Researcher: The site on the iron transporter FeoA from Synergistota mixes hydrophobic side chains with charged groups and exposed backbone. A nanobody has to cover the oily parts without leaving buried polar atoms unpaired.

The target sequence is: MNLVEMKSGDRAVIKMLPEGEAAQRLEALGLRSGKEIEKISCMPFGGPVTVMLEGRHFAVSHSIAEHIEIEKADSL

The starting nanobody is: EVQLVESGGGLVQPGGSLRLSCAASGFTFRYTVDSWVRQAPGKGLEWVAVIDEETGFIDYVDSVKGRFTISRDNAKKSLYLQMNSLRAEDTAVYYCARLDIEYRGGKPTYSYVRGQGTLVTVSS

Structure prediction before any mutation:
Amino acid sequence: MNLVEMKSGDRAVIKMLPEGEAAQRLEALGLRSGKEIEKISCMPFGGPVTVMLEGRHFAVSHSIAEHIEIEKADSL
Amino acid sequence: EVQLVESGGGLVQPGGSLRLSCAASGFTFRYTVDSWVRQAPGKGLEWVAVIDEETGFIDYVDSVKGRFTISRDNAKKSLYLQMNSLRAEDTAVYYCARLDIEYRGGKPTYSYVRGQGTLVTVSS
Repeated sequence: MNLVEMKSGDRAVIKMLPEGEAAQRLEALGLRSGKEIEKISCMPFGGPVTVMLEGRHFAVSHSIAEHIEIEKADSL
Repeated sequence: EVQLVESGGGLVQPGGSLRLSCAASGFTFRYTVDSWVRQAPGKGLEWVAVIDEETGFIDYVDSVKGRFTISRDNAKKSLYLQMNSLRAEDTAVYYCARLDIEYRGGKPTYSYVRGQGTLVTVSS
């Protein structure tokens, strides 16, 4: 499943990020495979998804978020 | 009271430039995610650009990449959108939007605010 499909308040582990310059920038900021995140919110109209990672908020554009593969923590 | 007020819209020829401003008042806190969204005549809202105050992450919808630049001036509590190489398809009402996130007792509270919009018309 992808990051957009999570419900607000869900926790998950990032499995994979897509290719691309913007995704590489998010990886450099610490949003990487193996990290556990909590989904905070999603702005409508294709707006960004906001997650919590290690005490920091990350805004992720919708086009990237729909290609971030995750595994929900509750299914582990 | 929390308010966002957009300005800088107008009529411009294709290939021209405009700079939109969004003045924020009543905000006293903290972490924000700022965006520009737009609504073309007869269409729904479309997200255009995001800037994340915490990380500095910036991204755009593909159709405006390389032409539009989002920026923020925290001292003036203002958000900007520099629009270059404008096209007829950029004609829309442009809104600034802010998602403030505040934690109380470890639980997040979200405040979503959108301004009234400023009209950009790109026409010969």

Modeller: Every structure and outcome here is a computed view of that interface, and none is a laboratory measurement. Residues are numbered sequentially along each chain, without an antibody numbering scheme.

Researcher: What do the binder substitutions Y31A, D59S and Y103Q, one in each CDR, do to predicted binding?

Modeller: Decline. In the starting design, Y31 and Y103 lie against target H57, Y103 also hydrogen-bonds to it and touches target M52, and D59 bonds to target S61. The variant has no reliable pose. Lost aromatic surface may matter, but the effects cannot be separated.

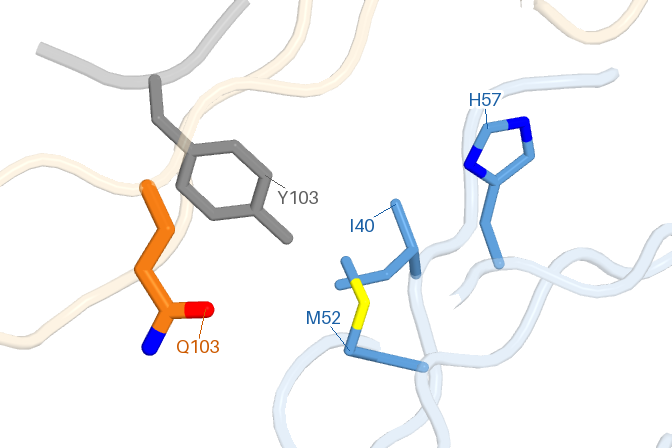
Y103Q near target I40, M52 and H57, with the old side chain gray, the new one orange and target residues blue. Each close-up shows one of several predicted models, with close polar atoms joined by dashes; the discussion ignores those that don't recur across predictions.

Researcher: Do D52I and T55Q in CDR2, with Y103L in CDR3, improve complementarity?

Modeller: No, predicted binding worsens sharply. D52 normally hydrogen-bonds to the backbone of target A59, T55 rests on target F58, and Y103 bonds to target H57. Isoleucine and leucine side chains cannot make those bonds, which may be why no convincing complex emerges.

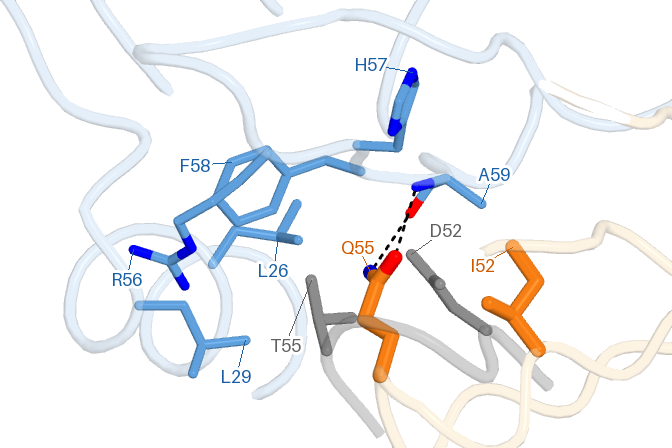
T55Q and D52I beside target L29, H57, F58 and A59.

Researcher: True or false: Y31N, F57E and Y112W together cost binding.

Modeller: True, a large loss is predicted. F57 in CDR2 covers a hydrophobic helical patch, target A22, L26 and L29, while Y31 meets target H57 and Y112 meets target M43. Burying glutamate on that patch should be costly, though the variant's placement is uncertain and the other substitutions may contribute.

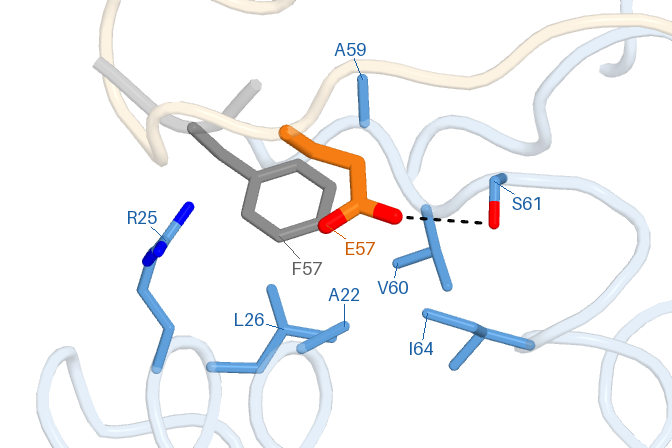
F57E facing target A22, R25 and L26.

Researcher: Give me a call on E54N in CDR2: keep, cut or indifferent?

Modeller: Cut; modelled binding worsens. E54 only grazes target R56 and H57. Asparagine settles against that histidine, and binder F57 gains contact with target A59, so the contacts do not explain the decline. The start remains the best design so far.

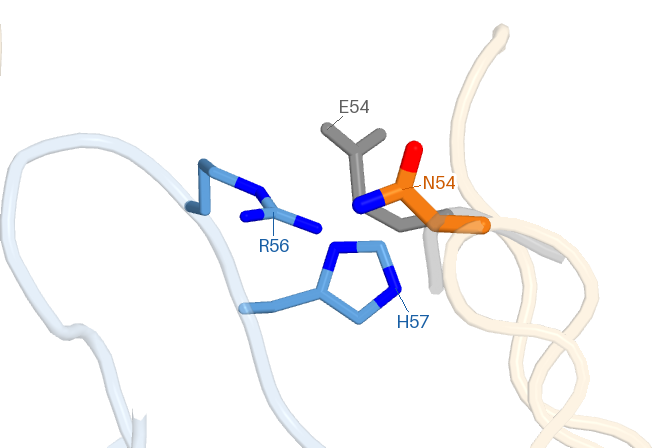
E54N next to target R56 and H57.

Researcher: What is the expected outcome of V50I in CDR2?

Modeller: Likely improved, and it is carried forward. Valine touches target P48; isoleucine keeps that contact and reaches target S61. Binder framework residue W47 also gains a hydrogen bond to the backbone of target P44. The extra carbon plausibly fills a small gap.

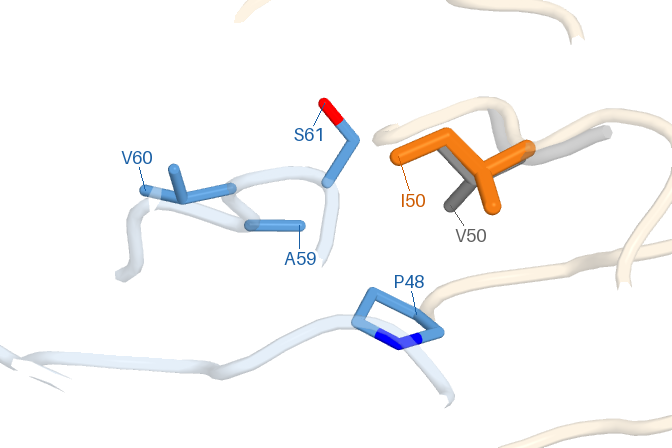
V50I among target P48, A59, V60 and S61.

Researcher: Sum up the prediction for Y103T, P108H and Y110S, all in CDR3.

Modeller: Improvement, and all three stay. The tyrosines engage target H57 and I40 respectively, whereas their small replacements only skim the surface. P108 has no stable partner, but histidine hydrogen-bonds to target E38 and lies on target I40. Binder F57 and I101 also gain contact with target L29 and T50 respectively. The loop may seat better this way, but the credit belongs to the group.

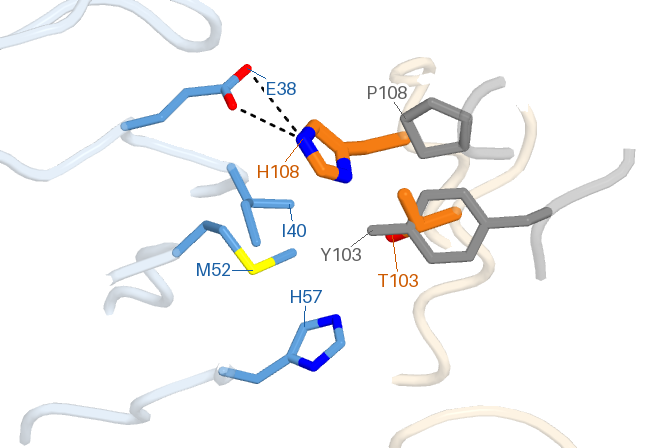
Y103T and P108H with target E38, I40, M52 and H57.

Researcher: Does Y112W in CDR3 improve the fit?

Modeller: No, predicted binding is about the same, so tyrosine stays. Both rings rest on target M43. Tryptophan also reaches target P44, and binder Y31 picks up target T50, but the added contact brings no clear benefit.

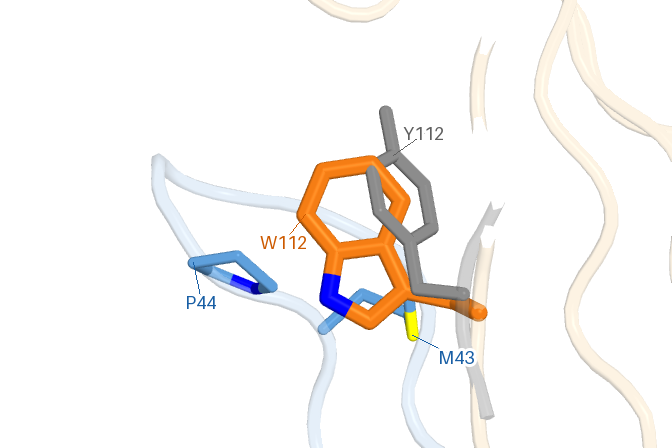
Y112W beside target M43 and P44.

Researcher: True or false: V33Y in CDR1 costs the binder some of its hold.

Modeller: True, and the computed loss is large. Valine sits against target A59, and with tyrosine the binder cannot be placed reliably. There is probably too little room for a ring.

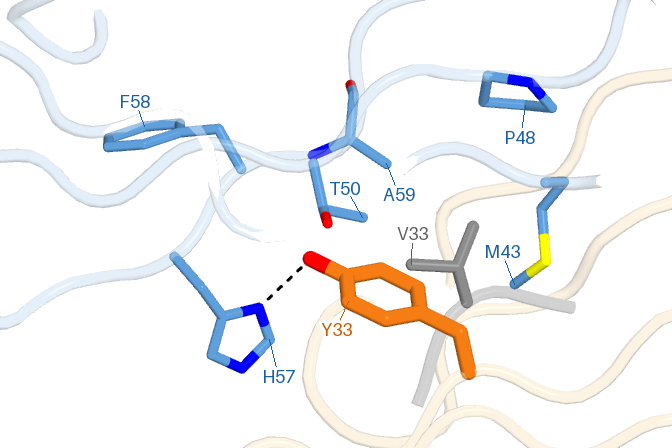
V33Y near target M43, P48, T50 and A59.

Researcher: Keep, cut or indifferent on E53S in CDR2?

Modeller: Keep; predicted binding improves, making this the best design so far. Neither side chain touches the target consistently, although binder Y31 gains contact with target T50. The effect may be indirect, through loop shape or charge.

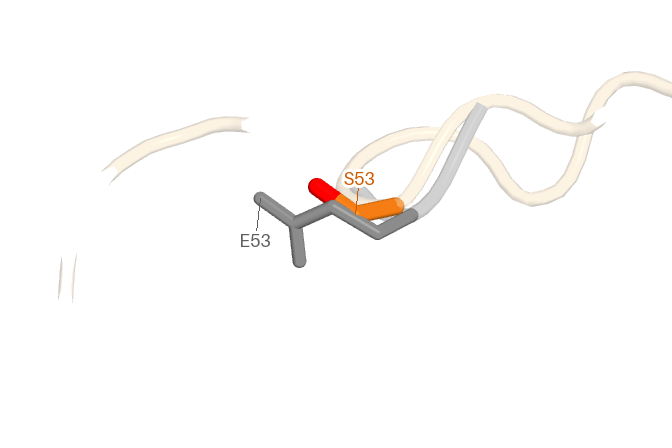
E53S, with no target residue close enough to be drawn.

Researcher: How should D52T compare with the best design so far?

Modeller: Binding is likely much impaired. Threonine still touches target A59 but loses aspartate's hydrogen bond to its backbone. Binder Y31 loses its own bond to that backbone and its contact with target T50, and binder I50 leaves target S61. Aspartate seems to position its neighbours along this strand.

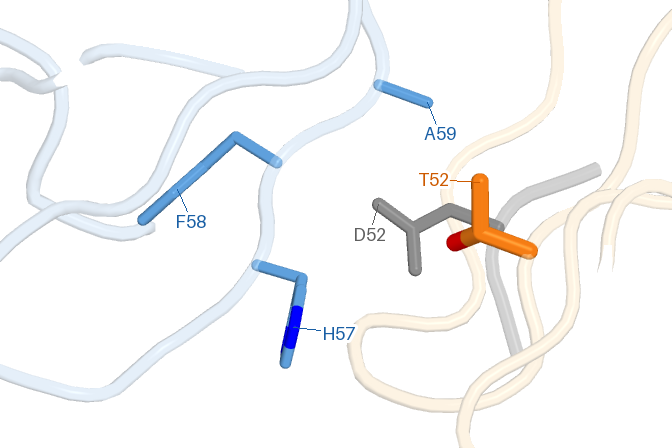
D52T alongside target H57, F58 and A59.

Researcher: Briefly, what is predicted for I50Y in CDR2 with L99V and S110Q in CDR3?

Modeller: A steep decline. Tyrosine keeps isoleucine's contacts and adds hydrogen bonds to the backbone of target A59 and S61. V99 touches target M43 as leucine does, and Q110 bonds to target S41, which serine only brushes. However, binder W47 loses its bond to target P44, and binder T55 leaves target L29. New bonds may not repay a disturbed fit elsewhere.

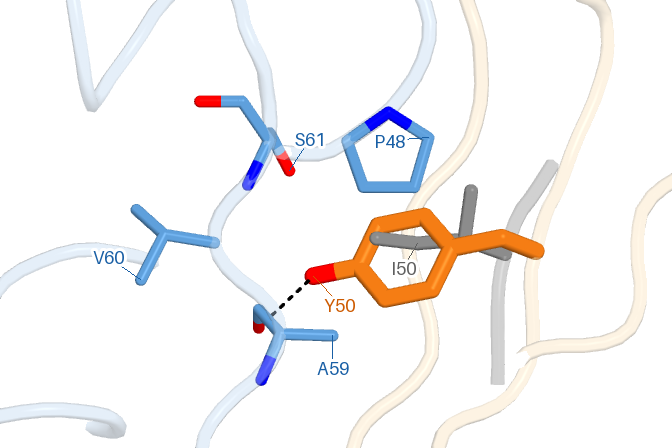
I50Y among target P48, A59, V60 and S61.

Researcher: Is complementarity better with Y31F, F57P and I101P?

Modeller: No, modelled binding is far worse, with no dependable pose. Y31F removes the hydroxyl that probably bonds to target A59, F57P takes the ring off the target helix, and I101P replaces a CDR3 side chain resting on target I40 and T50. The prolines could also distort their loops.

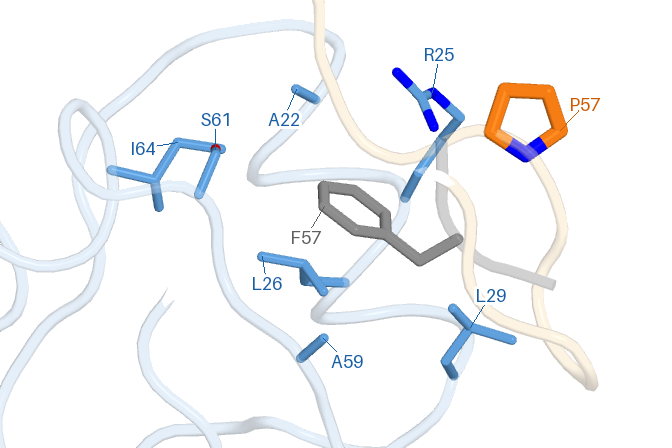
F57P, laid onto the earlier design's pose, near target A22, R25, L26 and L29.

Researcher: True or false: F57D, with T103M and G106E in CDR3, sacrifices binding.

Modeller: True, heavily in the prediction, and the pose is unresolved. In the best design so far, T103 touches target M52 and bonds to target H57, while G106 lies near target E38. Methionine gives up the hydroxyl, glutamate may repel that acid, and F57D again offers charge to the hydrophobic helical patch. Any of these could contribute.

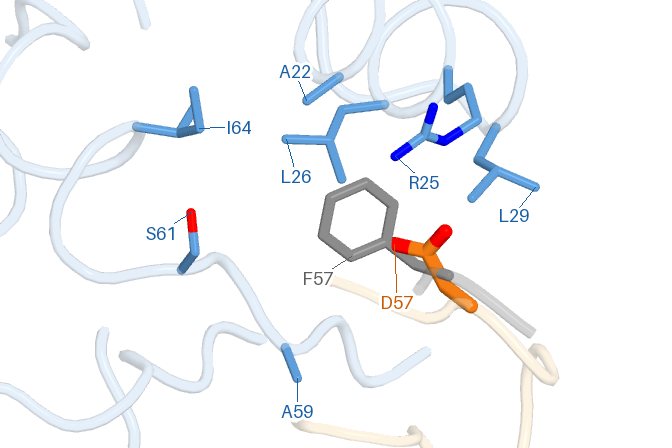
F57D facing target A22, R25, L26 and L29.

Researcher: What is your call on I58Y and D59F in CDR2, plus T103Q?

Modeller: Cut; expected binding falls a long way. Y58 keeps isoleucine's backbone bond to target R25. F59 reaches target A22 and I64 but forfeits aspartate's bond to target S61. Q103 loses the bond to target H57, and binder H108 loses its bond to target E38. Extra hydrophobic contact apparently fails to replace these polar pairings.

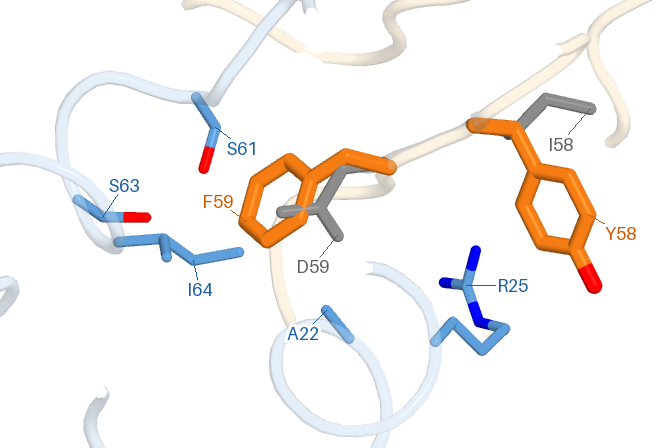
D59F and I58Y near target A22, R25, S61 and I64.

Researcher: Report the expected outcome of D59P alone.

Modeller: Likely far weaker. Proline touches target S61 without hydrogen-bonding to it. Neighbouring binder I58 loses its backbone bond to target R25, suggesting a disturbed main chain, and binder T55 and T103 slip off target L29 and M52 respectively.

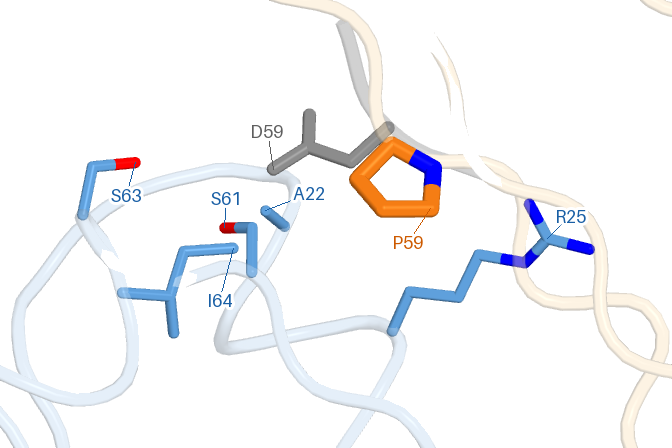
D59P beside target R25, S61 and I64.

Researcher: Give a short verdict on I50V, H108S and S110Y.

Modeller: A large predicted decline. V50 no longer reaches target S61, and S108 loses histidine's bond to target E38 and most of its contact with target I40 and M52. Y110 covers target I40 and S41, but binder Y31 loses its bond to target A59. The result fits the earlier preference for isoleucine, without isolating it.

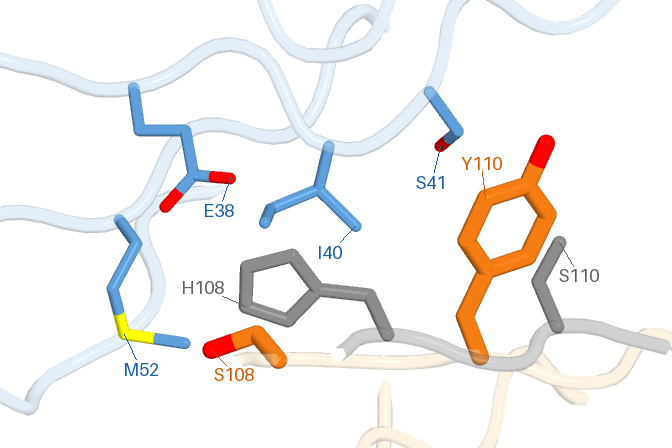
H108S and S110Y with target E38, I40, S41 and M52.

Researcher: Does D59E make a better match to the target?

Modeller: No, computed binding worsens greatly. Glutamate forms a salt bridge with target R25 and touches target S61 and I64, but the hydrogen bond to that serine disappears. Since the charge is unchanged, aspartate's shorter reach seems to be what suits this spot.

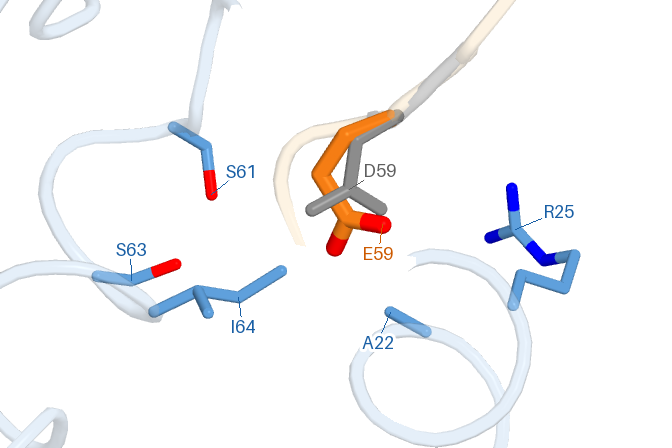
D59E near target R25, S61 and I64.

Researcher: True or false: I50V, L99I and H108P weaken binding.

Modeller: True, by a wide predicted margin. I99 retains leucine's contact with target M43, and P108 still lies on target I40 and M52, but histidine's bond to target E38 is gone. V50 again misses target S61, and binder Y31 loses its bond to target A59. Preserving the hydrophobic contacts of CDR3 appears insufficient.

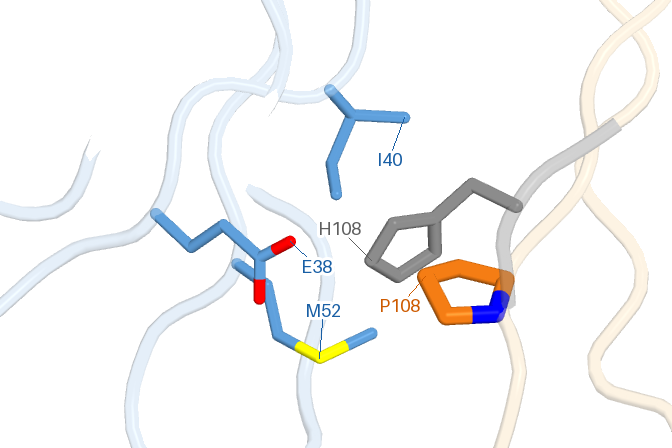
H108P beside target E38, I40 and M52.

Researcher: Keep, cut or indifferent on Y31N, L99F and G106R?

Modeller: Cut; predicted binding is much worse. N31 only brushes target H57, giving up tyrosine's hold on target T50 and A59. F99 spreads from target M43 onto S41 and T50, while R106, like glycine, hardly meets target E38. Binder T103 and H108 lose their hydrogen bonds, so CDR3 may shift, though no single substitution can be blamed.

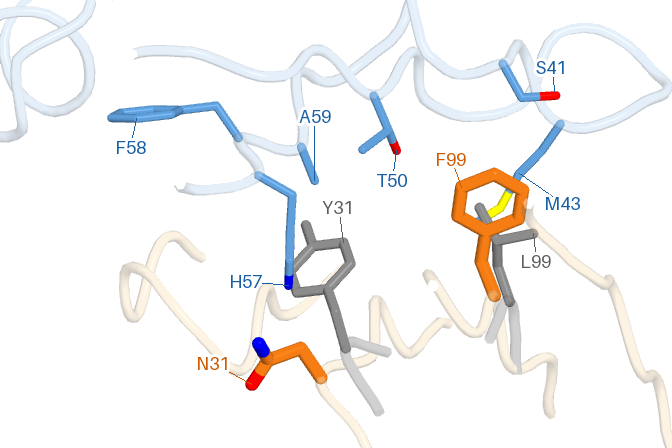
L99F and Y31N near target S41, M43, T50, H57 and A59.

Researcher: Which design is best overall?

Modeller: The one carrying V50I, E53S, Y103T, P108H and Y110S. It is predicted to bind far better than the start, with a confidently modelled interface.

Its sequence is: EVQLVESGGGLVQPGGSLRLSCAASGFTFRYTVDSWVRQAPGKGLEWVAIIDSETGFIDYVDSVKGRFTISRDNAKKSLYLQMNSLRAEDTAVYYCARLDIETRGGKHTSSYVRGQGTLVTVSS

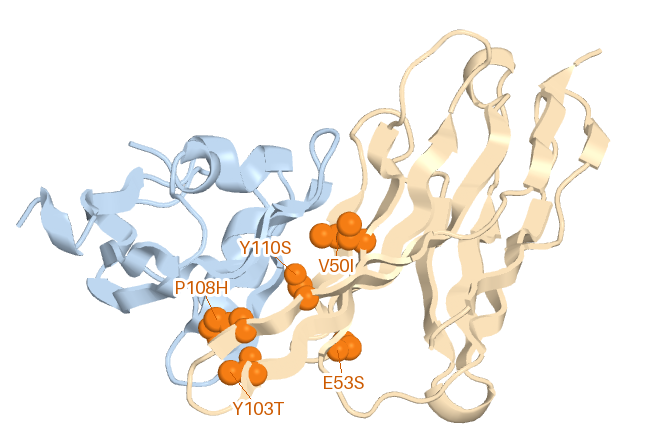
The whole final complex, with the target pale blue, the binder pale orange and side chains that differ from the start as orange spheres.

Researcher: What does this target want from a binder?

Modeller: The predictions favor short, precisely placed polar groups in CDR2: D52 against the backbone of target A59, and D59 against target S61. Around them they favor modest hydrophobic side chains, V33 on target A59 and I50 on target P48 and S61, with serine preferred to glutamate at binder position 53.

Evidence from grouped substitutions is less direct, but supports aromatic F57 on the target helix, Y31 across target T50, H57 and A59, and a CDR3 that combines small T103 and S110 with H108 reaching target E38. Binder L45, W47, L99, I101 and Y112 supply hydrophobic cover along the target stretch from I40 to T50.

On the binder, the predictions argue against bulk at 33, asparagine at 54 and replacing either aspartate, even with glutamate at 59. More tentatively, they disfavor tyrosine at 50 and an acid or proline at 57. They favor added contact only where the existing hydrogen bonds to target A59 and S61 survive.